Researcher: The target is a restriction endonuclease type IV Mrr domain-containing protein from bacteria.

Target sequence: MGYLLEAKWQNDLTPAKDLRDFQGKIEAKAAWSRGLFVSNSGFTEEGLVSFGSGKRIICMDGLDLFEIFHRRRSFNEVMRLKLRKAAETGRPFVRVRDLYPNE

Starting minibinder: PTLKDGVLEIARFLAGPEGNEDIFDKDDLVNIFIFIIKMLAYATSLEDAKQIAKEVLEKEYPKKADYALEKIEETLRNQ

The predicted pose of the binder on its target:
Amino acid sequence: MGYLLEAKWQNDLTPAKDLRDFQGKIEAKAAWSRGLFVSNSGFTEEGLVSFGSGKRIICMDGLDLFEIFHRRRSFNEVMRLKLRKAAETGRPFVRVRDLYPNE
Amino acid sequence: PTLKDGVLEIARFLAGPEGNEDIFDKDDLVNIFIFIIKMLAYATSLEDAKQIAKEVLEKEYPKKADYALEKIEETLRNQ
């Protein structure tokens, strides 16, 4: 399953505008294309609310990256679980930590 | 799984079924591997991350590895 990738390594939270721009890139691709947006510092609440339902963006932050490597999480499994939670909640972001609550 | 196994998993996930070496854009490969190196820096050193990325690139993407490594080094040197 192929993803467009955007990664921001800045100190500022990624705002709705950046997610909107990324959504435009995804929509220029095939109708079933998805995107992974990685923001080291995270995302504004406005961005997460605006670009969850039906927008095909999955979000990841720096703490997620830390958790994946320090806890030896499978990236495929993490993405599958994030996709499931996005479909269930309508939001593009769930913390990796919350995908494994008993750990 | 090893850190190297994790790198390969990430690269294959982002490239998808259609992203094999013959159709994979070399600039997309550069962007993916810069992302991977920065992810690995959360778990280990930048130098270890670069070495792991190099090993995976050379083994799994041999046709594009030299170009990708050159571009990655240029990008990281300027940071």
């Amino acid at each position: 399953m192929g993803y467009l990738l955007e990664a921001k390594w800045q100190n500022d939270l990624t705002p709705a505008k950046d997610l909107r721009d990324f959504q435009g890139k995804i929509e220029a691709k095939a109708a079933w294309s998805r995107g992974l947006f990685v923001s080291n510092s995270g995302f504004t609440e406005e961005g997460l609310v605006s670009f969850g339902s039906g927008k095909r963006i999955i979000c990841m932050d720096g703490l997620d990256l830390f958790e994946i490597f320090h806890r030896r999480r499978s990236f495929n499994e993490v993405m599958r679980l994030k996709l499931r939670k996005a479909a269930e909640t309508g939001r593009p972001f769930v913390r990796v930590r919350d995908l494994y609550p008993n750990e | 799984p090893t850190l190297k196994d994790g790198v390969l998993e990430i690269a294959r996930f982002l490239a998808g079924p259609e992203g094999n070496e013959d159709i994979f854009d070399k600039d997309d490969l550069v962007n993916i591997f810069i992302f991977i190196i920065k992810m690995l820096a959360y778990a280990t050193s930048l130098e270890d991350a670069k070495q792991i990325a190099k090993e995976v690139l050379e083994k799994e993407y041999p046709k594009k590895a030299d170009y990708a490594l050159e571009k990655i080094e240029e990008t990281l040197r300027n940071q």

Modeller: Every structure and outcome here reflects a computed view of the interface, and none is a laboratory measurement.

Researcher: The first step is E9Y. Glu9, in the binder's first helix, hydrogen-bonds to target Ser74 and the backbone of Phe75 and Asn76, resting against all three. What happens to binding?

Modeller: It is predicted to deteriorate sharply, and the variant has no reliable bound position. Tyrosine probably cannot replace a compact carboxylate that accepts several hydrogen bonds at once.

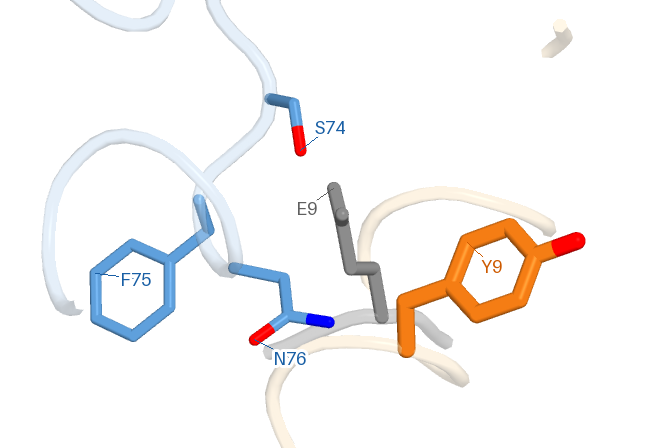
E9Y beside target Ser74, Phe75 and Asn76, with the old side chain gray, the new one orange and target residues blue. Here and below, any dashes link polar atoms that lie close in one sampled model; the text counts only contacts that most of the models share.

Researcher: I'm tempted to drop E9L, which replaces the same hydrogen-bonding glutamate. Would I miss a better binder?

Modeller: No, predicted binding falls far below the baseline, our best design so far. The placement is uncertain, but leucine's side chain cannot form hydrogen bonds, which likely explains the loss.

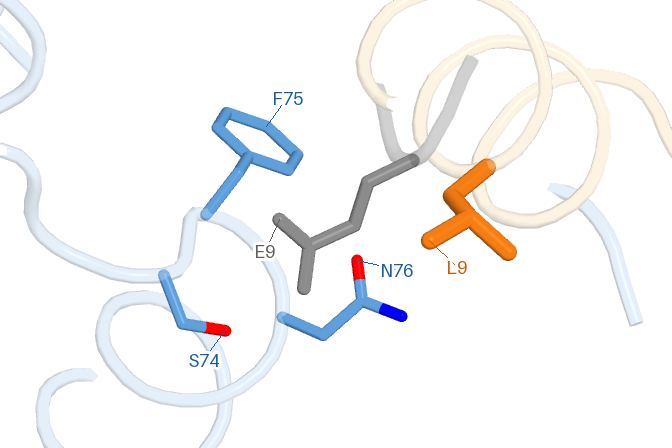
E9L beside target Ser74, Phe75 and Asn76.

Researcher: Binder Phe13, in the first helix, lies against target Tyr3, Phe75 and Met79, while binder Gly16, in a loop, has no lasting contact. F13I with G16H would impair recognition. True?

Modeller: True, and severely, according to the prediction. No dependable complex emerges. Isoleucine may fill that hydrophobic patch poorly, or the loop may need glycine's flexibility; this step cannot separate the two.

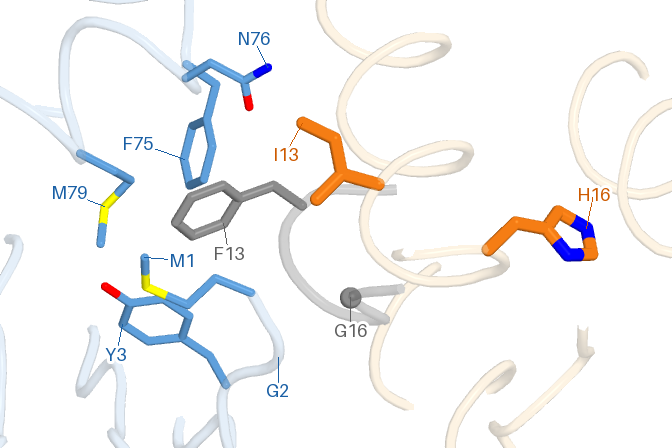
F13I and G16H laid onto the earlier design's pose, with target residues including Tyr3, Phe75 and Met79.

Researcher: What happens when E9K reverses the charge facing target Ser74, Phe75 and Asn76?

Modeller: Binding is expected to be much weaker, with no trustworthy arrangement of the two chains. Lysine donates hydrogen bonds, whereas this stretch of target backbone probably needs an acceptor.

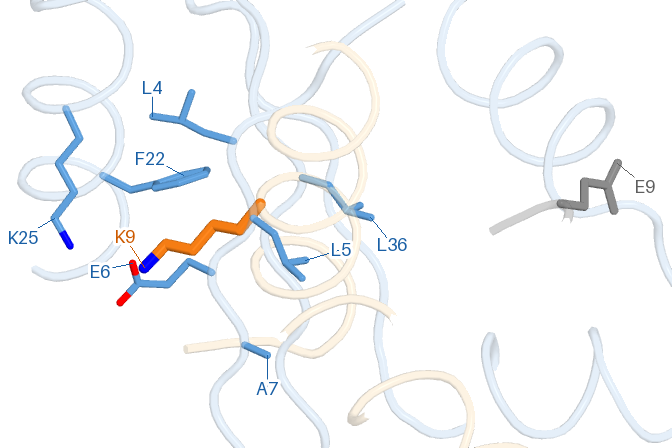
E9K laid onto the earlier design's pose, with target residues including Leu4, Leu5, Glu6 and Ala7.

Researcher: Would I lose anything by skipping E9H, which puts histidine in place of that same glutamate?

Modeller: No, modelled binding again declines steeply, and the new contacts are unclear. Histidine can accept a hydrogen bond, but its ring probably cannot reproduce the network made by glutamate's two oxygens.

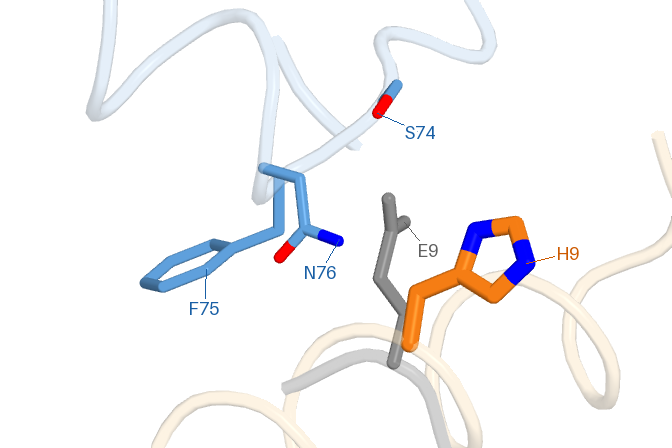
E9H laid onto the earlier design's pose, with target Ser74, Phe75 and Asn76.

Researcher: Leu14, in the binder's first helix, only grazes the target's strand residues Leu5 and Leu36. Is it true that L14V would impair recognition?

Modeller: Yes, it is predicted to bind less well, and its docking becomes uncertain. Such light contacts hardly explain that, though valine's shorter reach and lower preference for helices could contribute.

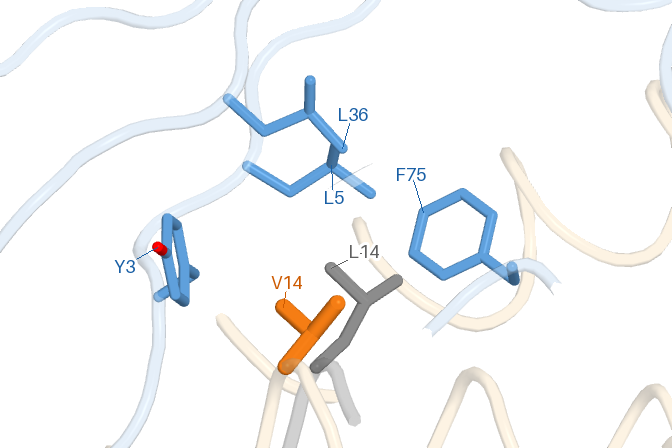
L14V with target Tyr3, Leu5, Leu36 and Phe75.

Researcher: E9Q keeps roughly the shape of the glutamate that bonds to target Ser74, Phe75 and Asn76. How does binding respond?

Modeller: Predicted binding weakens, though less drastically than with the other replacements so far. There is still no convincing pose. Glutamine retains one accepting oxygen, which suggests that shape helps but the full charged carboxylate suits this site better.

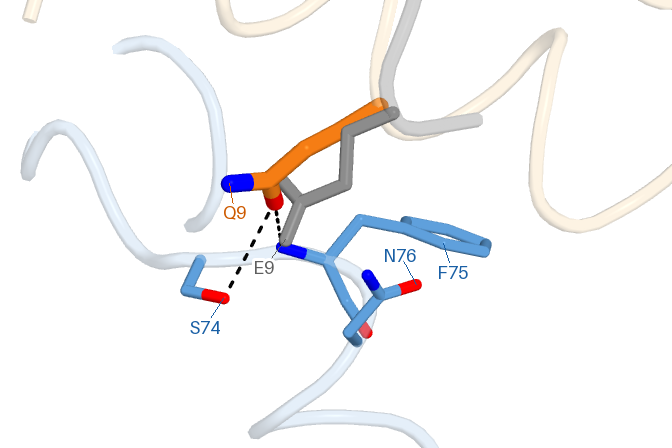
E9Q beside target Ser74, Phe75 and Asn76.

Researcher: Lys38, in the binder's second helix, leans on Trp9 in a target loop. If I drop K38Y, do I miss a better binder?

Modeller: No, binding is expected to decline. The tyrosine cannot be placed with confidence. Perhaps lysine's flexible, positively charged chain lies along the tryptophan more easily than a rigid ring does.

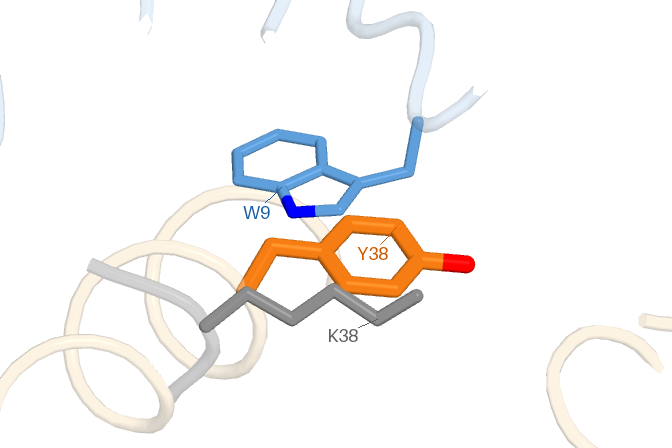
K38Y beside target Trp9.

Researcher: Binder Pro17 sits in a loop without any consistent target contact. P17A would impair recognition. True?

Modeller: Not true; predicted recognition stays steady. Alanine makes no regular contact either, so this position seems to contribute little to the interface. The starting design remains the baseline.

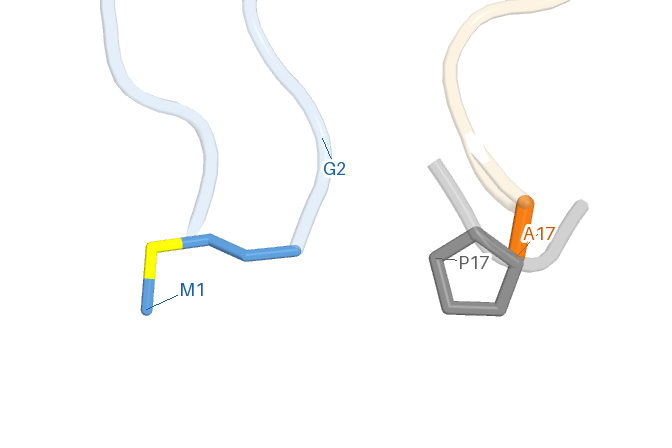
P17A with target Met1 and Gly2.

Researcher: Ala43, in the binder's second helix, just brushes target His70. What happens when the binder carries A43F?

Modeller: Predicted binding improves greatly, and A43F enters the baseline. The new ring meets Phe66, Phe69 and His70 on a target helix, probably covering aromatic surface that alanine could not reach. Elsewhere, binder Ile23 picks up target Leu4, while binder Leu3 and Met39 lose touch with target Phe69.

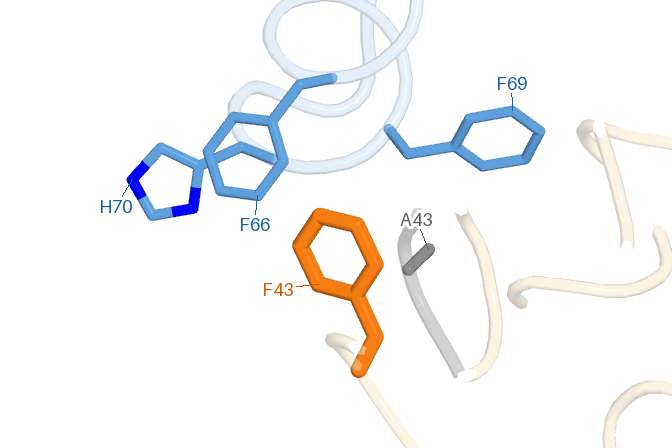
A43F beside target Phe66, Phe69 and His70.

Researcher: In this baseline, Phe35 of the binder's second helix touches target Trp9, Val38, Ser39, Asn40, Gly62 and Leu65. Would omitting F35R cost me a better binder?

Modeller: No, computed binding is far poorer, with no well-defined complex. Arginine would bring a charge into a partly hydrophobic site, where giving up its surrounding water is probably costly.

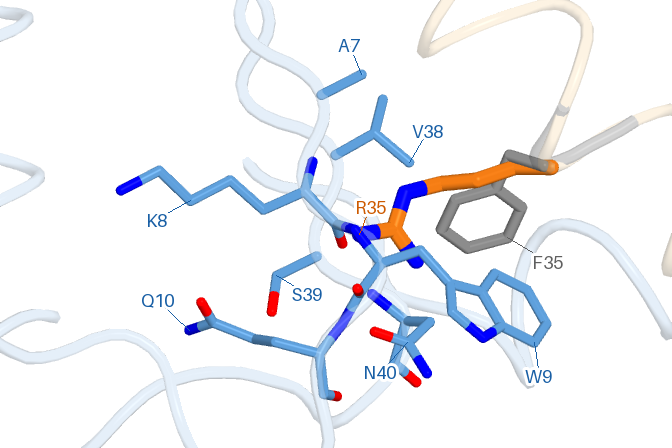
F35R laid onto the earlier design's pose, with target residues including Trp9, Val38, Ser39 and Asn40.

Researcher: Binder Phe13 contacts target Tyr3, Phe75 and Met79. Asp28, in the binder's second helix, touches target Leu5 and lies near the like-charged Glu6. Would F13N with D28S impair recognition?

Modeller: Yes, the pair is predicted to bind worse. Binder Asn13 keeps target Phe75, hydrogen-bonds to Asn76 and makes a backbone-to-backbone bond with Tyr3, but loses Met79. Binder Ser28 bonds to the backbone of target Leu5 and Ala7 and touches Leu5 and Glu6, while binder Asp25 now approaches that glutamate's negative charge. The new bonds may not repay the lost aromatic packing, but neither edit can be blamed alone.

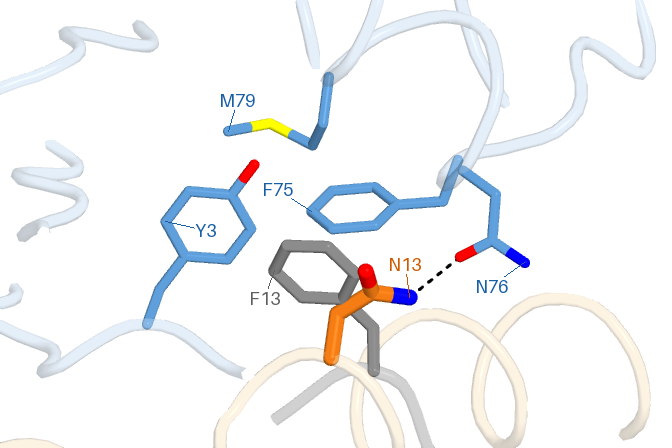
F13N beside target Tyr3, Phe75, Asn76 and Met79.

Researcher: What does D28W do on its own, replacing that aspartate next to target Leu5 and Glu6?

Modeller: Modelled binding deteriorates badly. The tryptophan finds no stable contact, and binder Asn31, Ile32 and Phe35 lose their packing against target Ala7, Val38 and Ser39, respectively. Its bulk may unsettle the helix against the target's strands, outweighing any relief from charge repulsion.

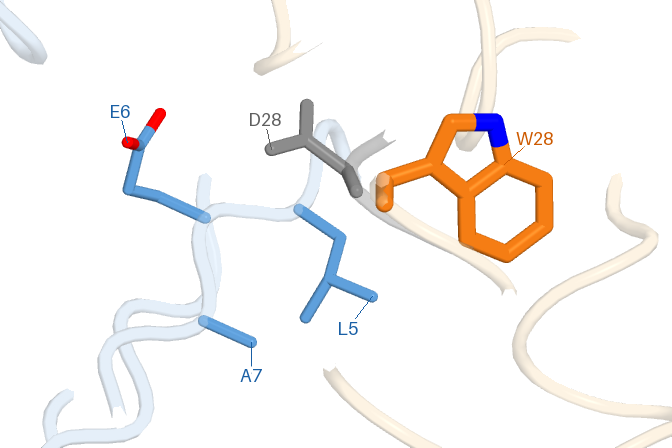
D28W with target Leu5, Glu6 and Ala7.

Researcher: Ile10, in the binder's first helix, sits against target Phe69 and Phe75. I'm inclined to leave out I10V. Would I miss an improvement?

Modeller: No, predicted binding drops a long way. Valine still reaches target Phe75 but no longer Phe69, and binder Met39 loses target Gly62. Isoleucine's one extra carbon seems to matter for bridging the two rings.

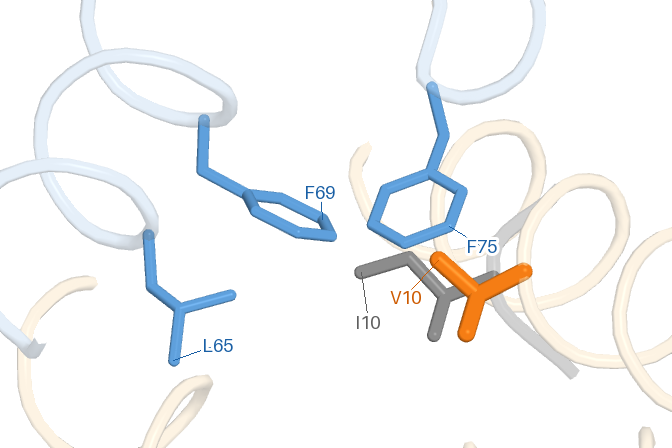
I10V with target Leu65, Phe69 and Phe75.

Researcher: I10E, replacing the same isoleucine between target Phe69 and Phe75, would impair recognition. True?

Modeller: True, the expected loss is large, and the bound arrangement is unresolved. A carboxylate is probably a poor partner for those rings. Together with valine, this suggests that the position needs both hydrophobicity and reach.

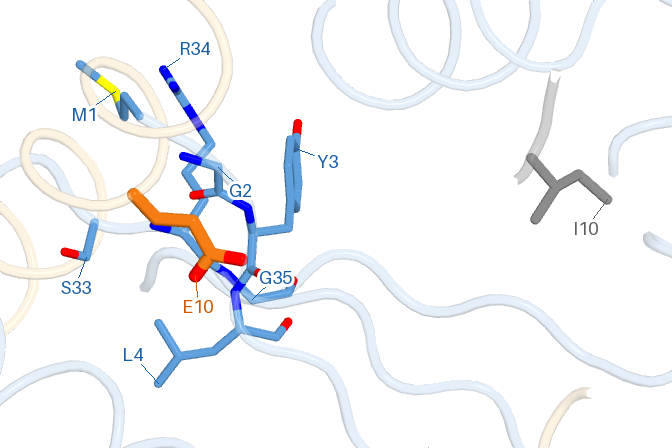
I10E laid onto the earlier design's pose, with target residues including Tyr3, Leu4, Ser33 and Arg34.

Researcher: Binder Phe35 spans target Trp9, Val38, Ser39, Asn40, Gly62 and Leu65. What happens to binding with F35I?

Modeller: It is predicted to improve substantially, so F35I joins A43F in the baseline. Isoleucine itself keeps only target Trp9 and Asn40. However, binder Ile34 now meets target Trp9, and binder Asp28 touches target Glu6 and hydrogen-bonds to the backbone of Ala7. Binder Met39 loses target Gly62. A smaller side chain that stays hydrophobic, unlike arginine, may let the neighbouring residues settle better against the target.

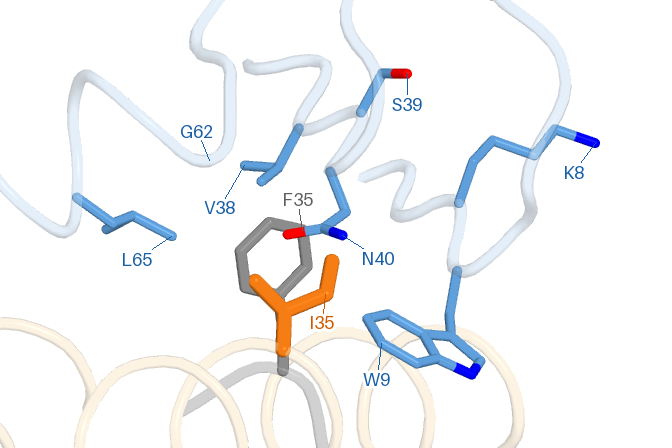
F35I with target residues including Trp9, Val38, Asn40 and Leu65.

Researcher: On the binder's second helix, Ile34 touches target Trp9, and Met39 touches target Leu65, Phe66 and Phe69. Would dropping I34L with M39Q mean missing a better binder?

Modeller: Yes, keep the pair; it is predicted to bind better, and both edits enter the baseline. Binder Leu34 stays on target Trp9, while binder Gln39 retains methionine's partners and adds target Gly62. Binder Leu3, Asn31 and Ile35 also gain target Phe69, Trp9 and Leu65, respectively. The overall fit may be closer, though the credit cannot be assigned to either edit.

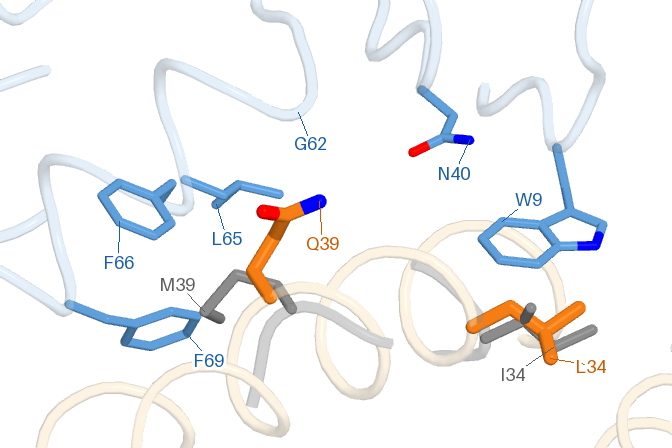
I34L and M39Q with target Trp9, Asn40, Gly62, Leu65, Phe66 and Phe69.

Researcher: Binder Glu9 still bonds to target Ser74, Phe75 and Asn76. Asn31, in the binder's second helix, bonds to the backbone of target Ala7 and touches Trp9. E9I with N31E would impair recognition. True?

Modeller: True, predicted recognition suffers heavily, leaving no credible pose. Losing the glutamate's hydrogen bonds could be enough, given the earlier steps, so the effect of N31E alone remains unknown.

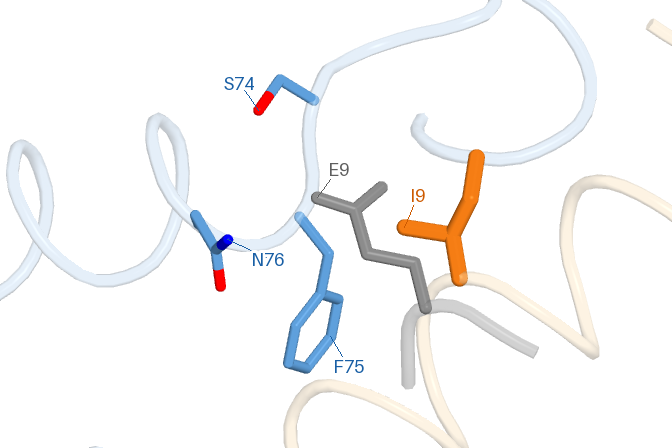
E9I beside target Ser74, Phe75 and Asn76.

Researcher: Gly6, in the binder's first helix, scarcely reaches target Phe69, and Ile23, in a binder loop, rests on target Leu4. What happens with G6S and I23S together?

Modeller: Binding is expected to stay about level, so neither edit is carried forward. Binder Ser6 contacts target Phe69, and binder Ser23 still meets target Leu4. Both positions may tolerate serine, or the two effects may cancel.

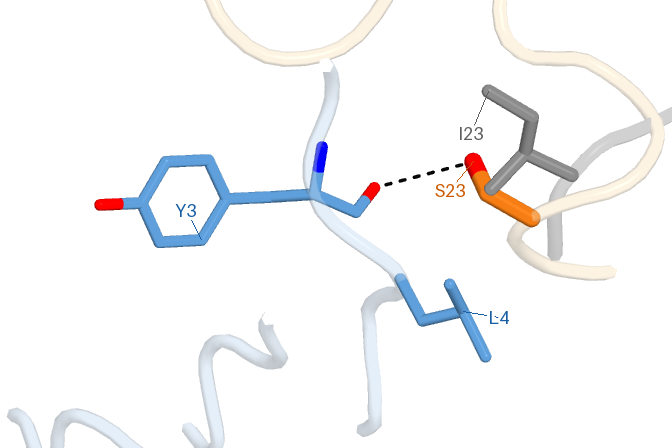
I23S with target Tyr3 and Leu4.

Researcher: Which design ranks highest overall?

Modeller: The one carrying I34L, F35I, M39Q and A43F. It is predicted to bind far better than the start, and its interface is modelled with confidence.

Its sequence is: PTLKDGVLEIARFLAGPEGNEDIFDKDDLVNIFLIIIKQLAYFTSLEDAKQIAKEVLEKEYPKKADYALEKIEETLRNQ

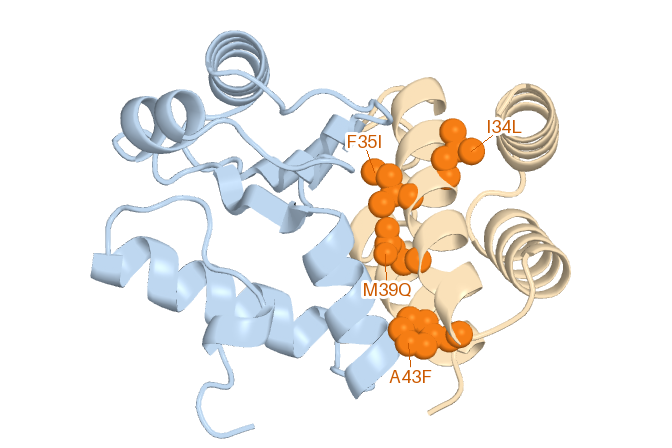
The whole final complex, with the target pale blue, the binder pale orange and the side chains that differ from the start as orange spheres.

Researcher: What does this target want from a binder?

Modeller: The predictions favor two helices that combine a polar anchor with well-fitted hydrophobic packing. On the binder's first helix, they favor Glu9 bonding to target Ser74, Phe75 and Asn76, where even glutamine falls short. Beside it, binder Ile10 bridges target Phe69 and Phe75, and leucine is preferred to valine at position 14. Binder Phe13 covers target Tyr3, Phe75 and Met79, although the case for its ring rests on paired edits.

On the binder's second helix, they favor an aromatic ring at 43 against target Phe66, Phe69 and His70, and a compact hydrophobic residue at 35 near target Trp9. Binder Leu34 and Gln39 are favored as a pair, with Lys38 kept against that tryptophan. Binder Asp28 and Asn31 supply hydrogen bonds to the backbone of target Ala7.

The predictions argue against replacing the binder's Glu9, shortening its Ile10, putting glutamate at 10 or arginine at 35, and adding a bulky ring at 28 or 38. Size has to suit the site: a larger side chain improves predicted binding at 43, while a smaller one does so at 35.